# Reading a binder's interface one substitution at a time: the DUF7793 domain

Two phenylalanines sit side by side on the surface where this binder docks. Large, flat and greasy, they give a partner something to press against. Around them lie valines, a leucine and several arginines, so the site mixes oily ground with positive charge.

The target is a DUF7793 domain-containing protein from Myxococcota, and the sequence shown may be one domain of it. The binder is a 74-residue minibinder. Every structure here is a computed model, and each outcome reflects how good the interface is predicted to be, not a measured affinity. Whether any of these designs really binds is unknown.

Target sequence: MIPVDQWQHLGSSSNAEFYLVETEILAVVPYERCEDNEKTARESLAFQTAHWRSVGHRGAAIIFMDRVLVQDGGARTVYEEESHGLLTTCFALVGETFFGRVTASVYTGLKKPAIPTQVFRSLEDALPWIRETNRVRGGRI

Starting binder: SRERLKEAVGDFVLEKPREFQRAISPPRTVEHNGFRLTLVREGDEVVVRVRPVDASPEDERVFAFNEDGQLRER

Predicted structure:
Amino acid sequence: MIPVDQWQHLGSSSNAEFYLVETEILAVVPYERCEDNEKTARESLAFQTAHWRSVGHRGAAIIFMDRVLVQDGGARTVYEEESHGLLTTCFALVGETFFGRVTASVYTGLKKPAIPTQVFRSLEDALPWIRETNRVRGGRI
Amino acid sequence: SRERLKEAVGDFVLEKPREFQRAISPPRTVEHNGFRLTLVREGDEVVVRVRPVDASPEDERVFAFNEDGQLRER
């Protein structure tokens, strides 16, 4: 399912664990039946920014959407309004289930983040898009 | 309007995900935020008929989530 055993654990927020997938790619792995609100959305963006700042370069974030139960309007507003200054190059939303993809698609359709955001069926499908996006938007801070 | 009804479908999915999942197996009609939604699984898609609760059937719009999860009007 989610191959966290292959990745370096970076830390946690109140609703997710963060892993390093590749030098320029981190994974956000929500807890099961995760609820996402204004506070947790800010925690996630802050964690991502802190990571990229600490390593001195930009990179992408993969979010595993099958674990997200609910996201309220506050969270959506944070992703829309506070993504402009991010060091994250793109959001890749992975939904291996139909319902996870529906959830991800609705999120991006209602309040679109300022950075490139796309929905994928699998991690494998997301990686080529992520690498190309990092080529264009990545690099040292 | 079409955009208002599309947004209502999205709000339902995000705010009531468990009800969304239950409403398509078996098919059900639900009410959320002043809108009436009827959900039916049709093959690899989920069809959503939506209208304001106080509107006539003529104001109903029909959308579908395709297998990639994208919501399109039919």

The paired aromatics are the target's F98 and F99. In the starting model, the binder's second helix brings F20, Q21 and I24 to F99, while V46 and F65, both on strands, reach F98. The first helix lays V13 and L14 along the target's V106. At the binder's far end, E67 and D68 form salt bridges with the target's R121, and the backbone of G69 hydrogen-bonds to S105.

Each trial below changes the best design so far, and a substitution is carried forward only if the result ranks better.

## P17D

What happens when the proline in the binder's second helix becomes an aspartate? The design ranks worse, and P17 stays. The proline packs against the target's L69 and V70. The aspartate only grazes L69 and T103, and E67, elsewhere on the binder, stops packing on R121. A likely reason is that a charged side chain is a poor match for a leucine and a valine.

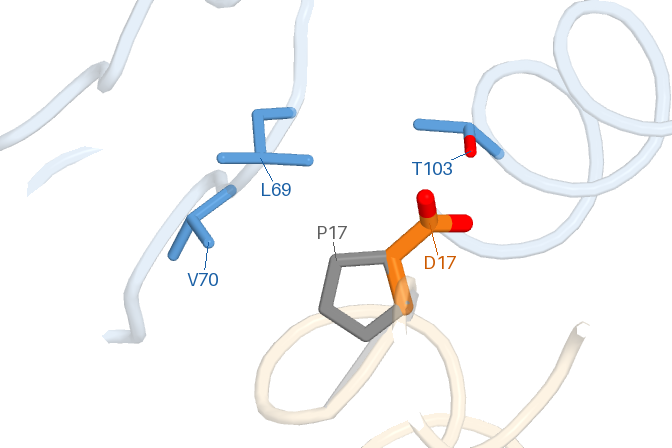
P17D, with the old side chain in gray, the new one in orange and the target's L69, V70 and T103 in blue. Throughout, dashed lines are the polar contacts of just the one model drawn; the discussion ignores those that don't recur across predictions.

## Q21N

Asparagine carries the same chemical group as glutamine on a side chain one carbon shorter. Does that length matter at position 21, in the second helix? Computed binding goes down, so Q21 is kept. Glutamine packs on the target's F99, whereas asparagine makes only slight contact with it. I24 loses its packing on F99 too, although P17 gains some. The shorter reach probably explains the weaker grip on that ring.

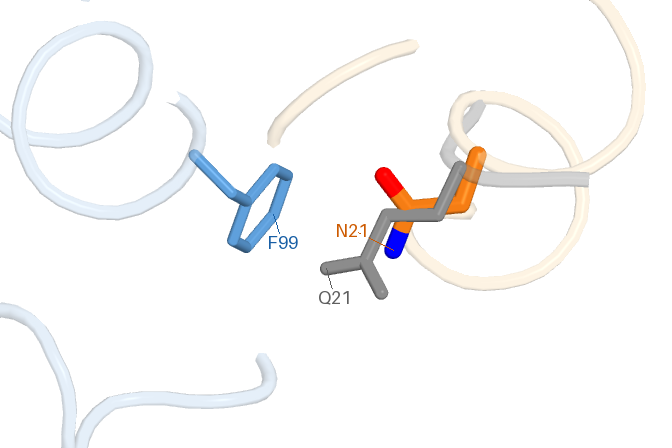
Q21N beside the target's F99.

## G10Y

G10 sits in the first helix with almost no contact to the target's V106 and L110. Could a tyrosine fill the space? The predicted effect is close to neutral, and G10 remains. Y10 does pack on V106, G109 and L110, and L14 picks up L110 as well, but V13 lets go of V102. Perhaps the gains and the loss roughly cancel.

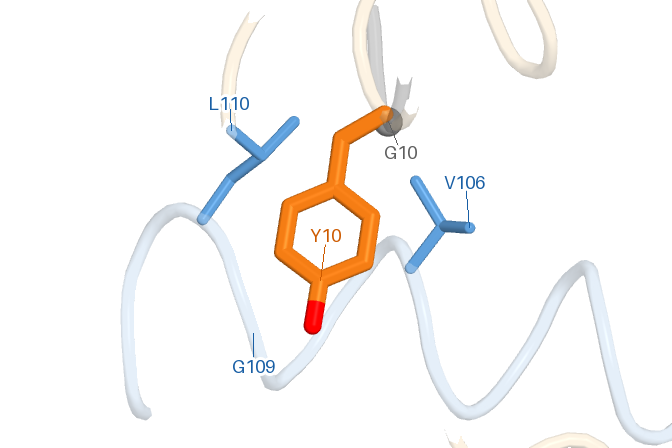
G10Y beside the target's V106, G109 and L110.

## L14W

Would a much larger side chain at position 14, in the first helix, make better use of the surface? The modelled interface deteriorates, and L14 stays. Leucine packs on the target's R76 and V106. Tryptophan keeps both and adds Q71, D72 and Y107, so a longer list of contacts does not bring a better prediction. The bulky ring system may simply be too big for this spot.

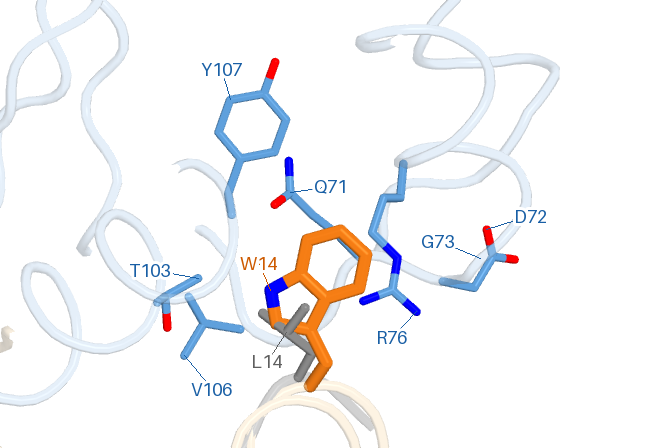
L14W among the target's Q71, D72, G73, R76, T103, V106 and Y107.

## D11S, E19L and Q70E

What if three substitutions fall at the margins together, one in each of the binder's first two helices and one in its last strand? The design ranks about the same, and none is carried forward. D11 brushes R76 and L110 on the target, and S11 touches only L110, just as lightly. Position 19 has no steady contact before or after, and position 70 stays at the edge of S105. With so little contact to alter, a flat result is unsurprising.

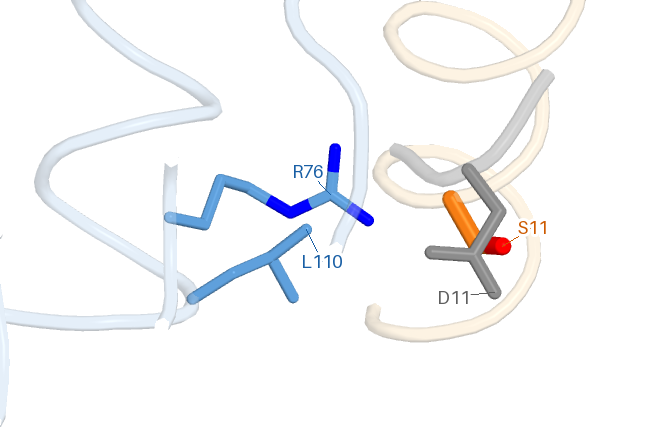
D11S, one of the three substitutions, near the target's R76 and L110.

## F20Y

Tyrosine is phenylalanine plus a hydroxyl group. Can F20, in the second helix, take that addition? It is predicted to diminish binding, so the phenylalanine stays. Y20 still packs on the target's F99 and V102, but V13 loses its packing on V106. The added polarity probably sits badly in such greasy surroundings.

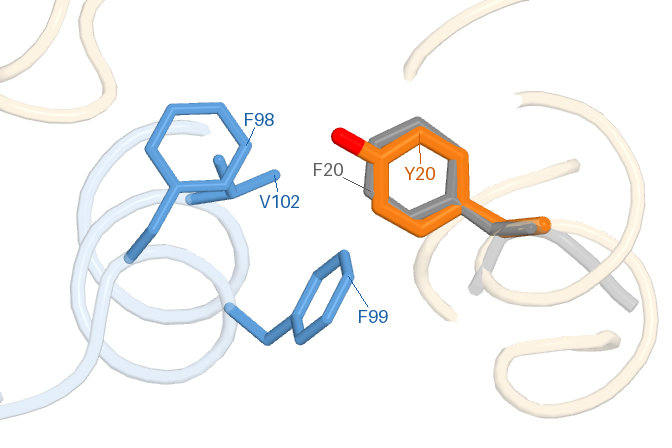
F20Y beside the target's F98, F99 and V102.

## G69N

G69 lies in the last strand, where its backbone hydrogen-bonds to the target's S105. Does the position tolerate a real side chain? With asparagine, the design ranks worse, and G69 is retained. The hydrogen bond disappears, leaving slight contact with S105. V13 loses V102, while V46 and F65 both lose F98. There are gains too: K6 hydrogen-bonds to the backbone of G109, L14 pairs backbone to backbone with Q71, and E15 packs on D72. They don't make up the difference, perhaps because asparagine's bulk disturbs a close approach.

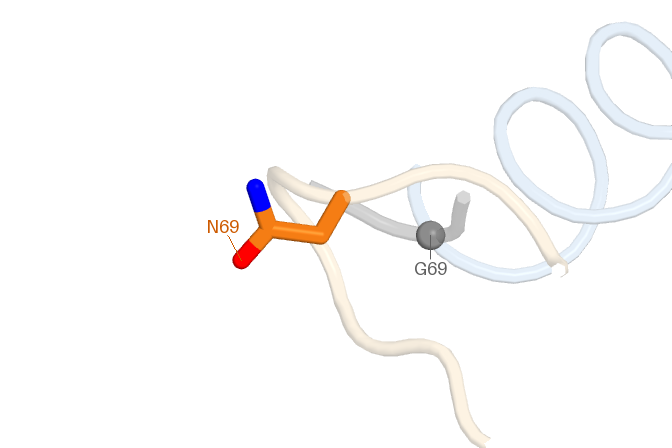
G69N, with the old binder laid onto the new pose; no target residue is close enough to be drawn.

## L14I, R18N and Q70Y

What follows from reshaping L14, removing the positive charge of R18 and placing an aromatic at position 70, all at once? Predicted binding drops sharply, and all three are set aside. The model no longer settles on a placement that can be trusted, so the new contacts can't be read. Before the change, L14 packs on the target's R76 and V106, while R18 packs on L69 with its charge uncomfortably near that of R33. Nothing here shows which substitution does the damage.

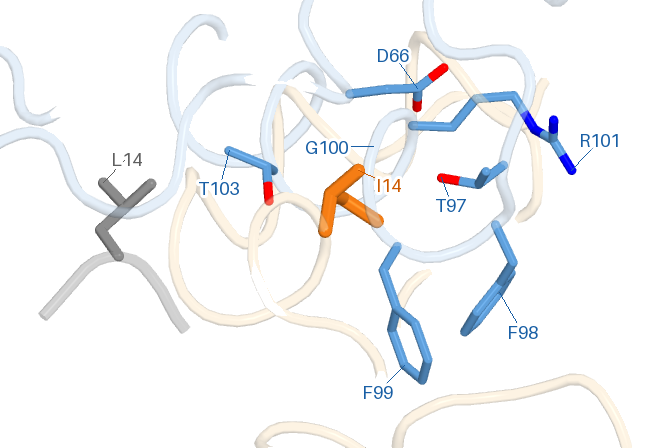
L14I, one of the three substitutions, laid onto the earlier design's pose near the target's D66, T97, F98, F99, G100, R101 and T103.

## F65K

F65, on the fourth strand, packs on the target's F98, V102 and V106. Can a long, positively charged lysine stand in for it? The design ranks far worse, and F65 stays. Here too, the binder's modelled position becomes unreliable. A likely reason is that lysine swaps a greasy ring for a charge in the middle of an oily patch.

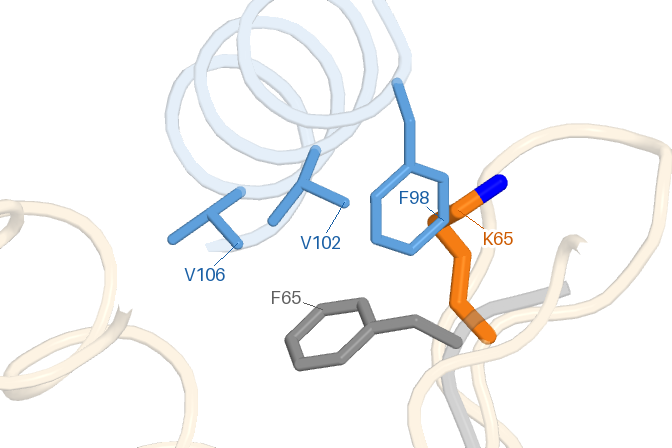
F65K laid onto the earlier design's pose near the target's F98, V102 and V106.

## G10M, Q21R and E67Y

Here a flexible, greasy methionine enters the first helix, an arginine the second, and a tyrosine replaces the acid facing R121. How do they fare together? Computed binding goes up, and all three are carried forward. M10 packs on the target's V106 and L110, which G10 only grazes. R21 keeps the packing on F99. Y67 gives up the salt bridge with R121 but still packs on it, and its backbone keeps the hydrogen bond to R101. V13 loses V102. Methionine's added greasy surface may help, but the credit belongs to the trio until something separates them.

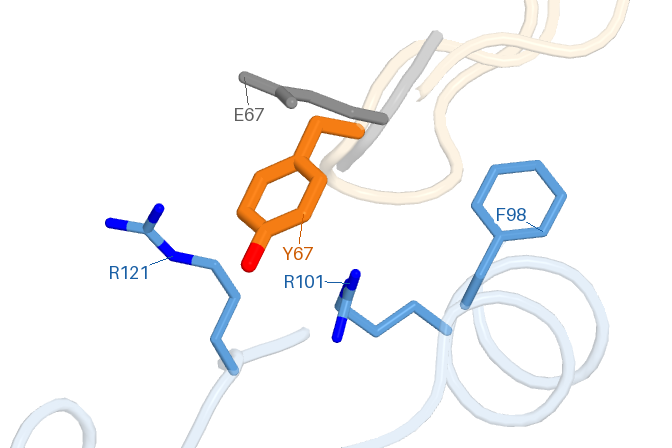
E67Y, one of the three substitutions, beside the target's F98, R101 and R121.

## L14A

Position 14 comes up again, this time with a side chain much smaller than leucine. Does trimming cost anything? The substitution is predicted to boost binding, and A14 joins the best design so far. Leucine's packing on the target's R76 and V106 gives way to packing on Y107 alone. Fewer contacts and a better rank suggest that space is tight here, which agrees with tryptophan's poor showing.

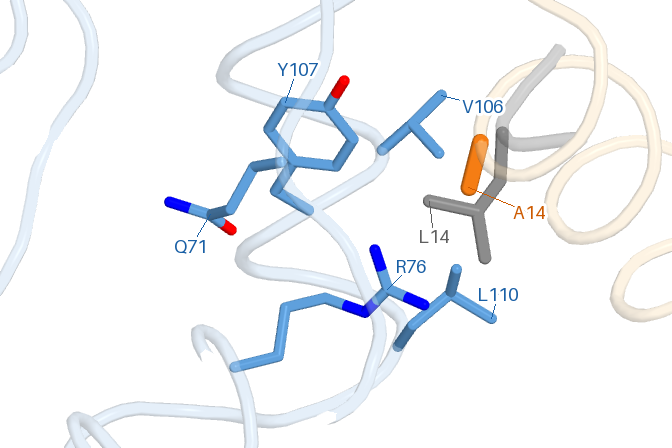
L14A near the target's Q71, R76, V106, Y107 and L110.

## M10N

The methionine at position 10 arrived in company. What if it alone becomes a polar asparagine? The modelled interface deteriorates, so M10 stays. Methionine packs on the target's V106, G109 and L110, and asparagine holds only V106 and L110. A shorter, polar side chain is probably a weaker partner for a valine and a leucine.

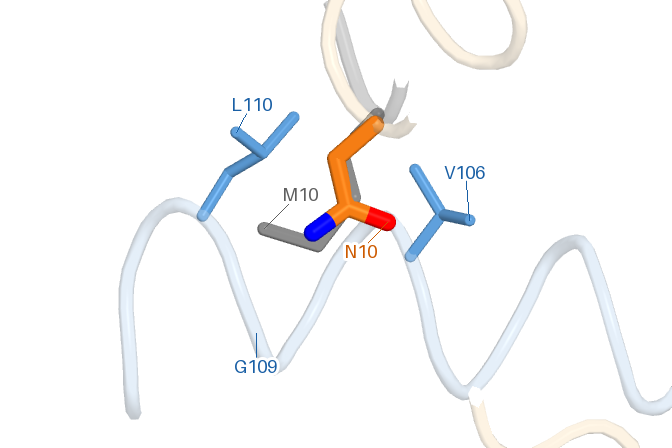
M10N beside the target's V106, G109 and L110.

## Y67W

Would a larger aromatic at loop position 67 do more than tyrosine? The two rank about level, and Y67 is kept. W67 still packs on the target's R121, its backbone still hydrogen-bonds to R101, and it adds packing on F98. That extra contact brings no clear predicted benefit, and the contacts don't say why.

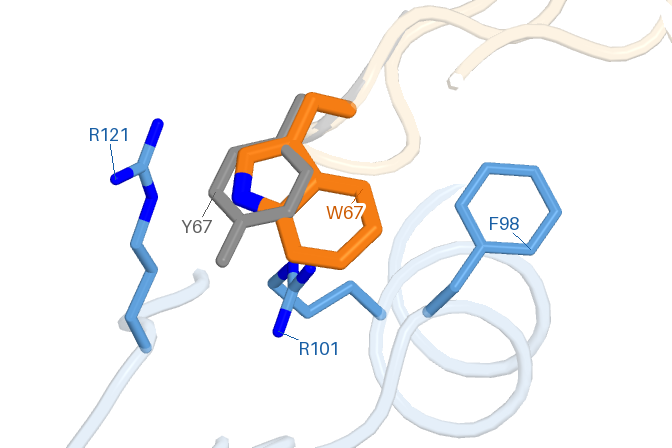
Y67W beside the target's F98, R101 and R121.

## R18K, R21V and G69A

Can the second helix take a lysine at 18 and a valine at 21 while G69 gains a single methyl group? The predicted effect is strongly negative, and all three are dropped. Yet the contacts look healthy. K18 packs on the target's L69, though its charge still sits near R33. V21 packs on F99, and A69 keeps its backbone hydrogen bond to S105 while adding R101 and V102. The contacts don't explain the fall, and the trial can't assign blame.

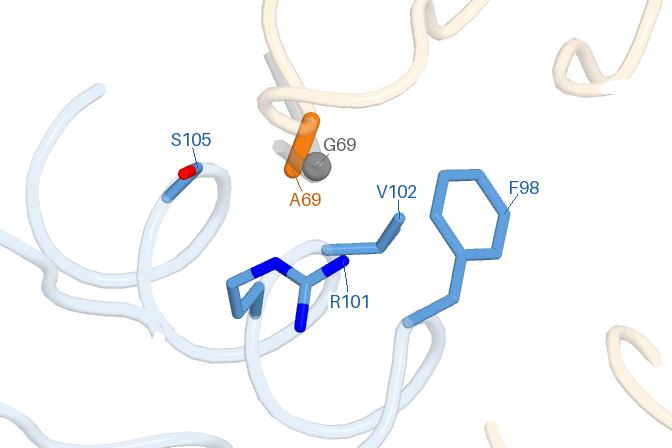
G69A, one of the three substitutions, beside the target's F98, R101, V102 and S105.

## F35Y

F35 sits on the binder's second strand, with no steady contact to the target. Does a hydroxyl there register at all? The design ranks about the same, and F35 stays. Y35 makes no steady contact either, so the interface has little reason to respond.

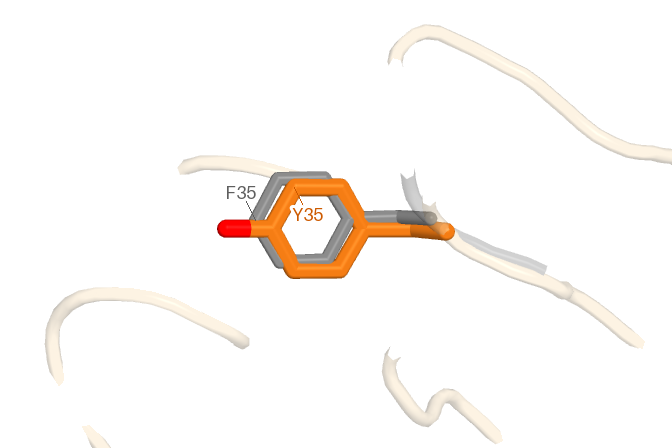
F35Y, with no target residue close enough to be drawn.

## E58D

What about shortening an acidic side chain in a loop away from the target? Predicted binding barely moves, and E58 is kept. Neither glutamate nor aspartate touches the target steadily, and the negative charge is the same.

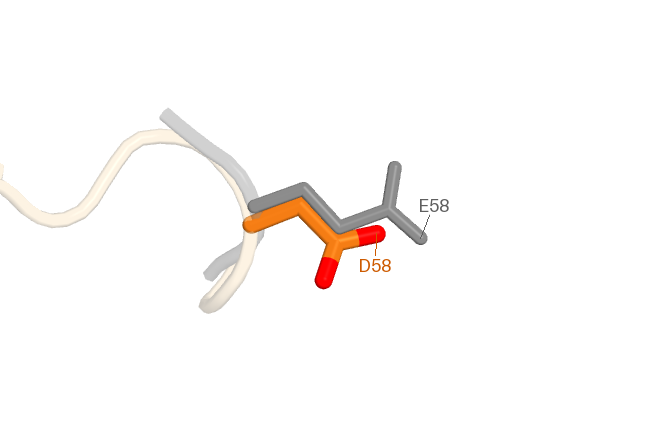
E58D, with no target residue close enough to be drawn.

## E15K

E15 is in the first helix, without steady contact to the target. Does reversing its charge matter? There is no real change in rank, and E15 remains. K15 finds no steady partner either, so the charge swap seems to happen too far from the target to count for much.

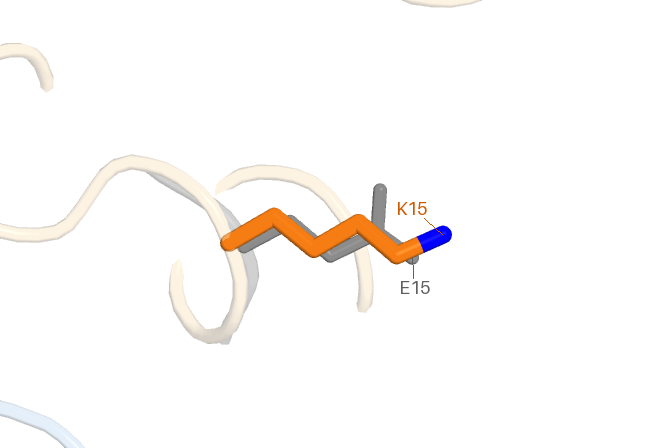
E15K, with no target residue close enough to be drawn.

## Y67E

Finally, what if position 67 returns to its original glutamate while the other carried substitutions stay? The design ranks about the same, and Y67 is kept. E67 regains the salt bridge with the target's R121, still packs on it, and keeps the backbone hydrogen bond to R101. Opposite charge and aromatic packing seem to serve about equally well beside this arginine.

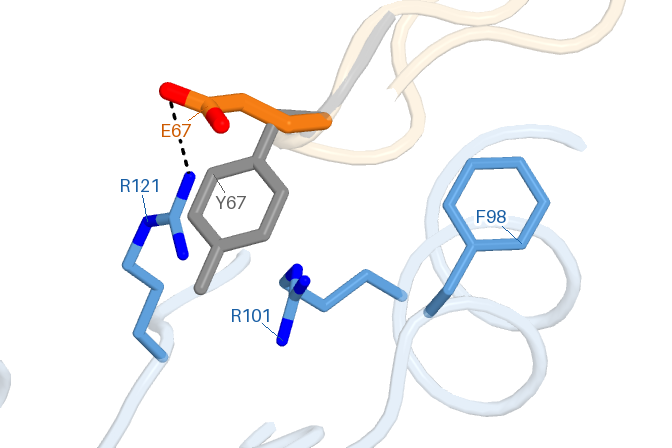
Y67E beside the target's F98, R101 and R121.

## The overall best

The best design overall is the one that emerges from L14A. It carries G10M, L14A, Q21R and E67Y, and it ranks far better than the starting binder, with a confidently modelled interface.

Final binder: SRERLKEAVMDFVAEKPREFRRAISPPRTVEHNGFRLTLVREGDEVVVRVRPVDASPEDERVFAFNYDGQLRER

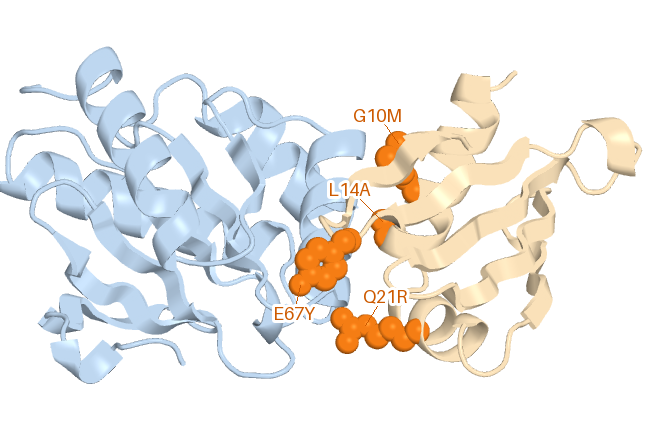
The whole final complex, with the target in pale blue, the binder in pale orange and the side chains that differ from the start as orange spheres.

## What this target wants from a binder

The predictions favor a greasy core built around the target's F98, F99, V102 and V106. F20, I24, V46 and F65 supply it from the binder, with V13 alongside. At 65, lysine is predicted to be very costly, and at 20 even tyrosine's one hydroxyl counts against the design. I24, V46 and V13 are never varied, so their importance is inferred from contacts alone.

Along the first helix, position 10 favors methionine over asparagine, facing V106 and L110. Tyrosine in place of the original glycine makes little difference, so filling the space is not enough in itself. Position 14 favors a small side chain: alanine beats leucine, and tryptophan does worse than leucine. Isoleucine appears only in a mixed trial and stays unresolved.

On the second helix, position 17 favors nonpolar proline over charged aspartate beside L69 and V70. Position 21 needs enough reach to pack on F99. Glutamine does better than asparagine, while arginine and valine are tested only in company. R18 sits near the target's R33, a clash of like charges in principle, but no trial isolates a better choice.

At the loop facing R121, position 67 is forgiving, with tyrosine, tryptophan and glutamate ranking about level in the later design. That makes E67Y an unlikely main source of the gain it arrived with, though it doesn't settle how the credit divides. Next door, D68 keeps a salt bridge with R121 and is never varied. Position 69 favors glycine over asparagine, and alanine there is untested on its own.

What to avoid, then, is charge or added polarity in the greasy core, bulk at position 14, and a side chain too short to reach F99 from position 21. A longer list of contacts is no guarantee either: L14W gains them and ranks worse, while L14A loses them and ranks better.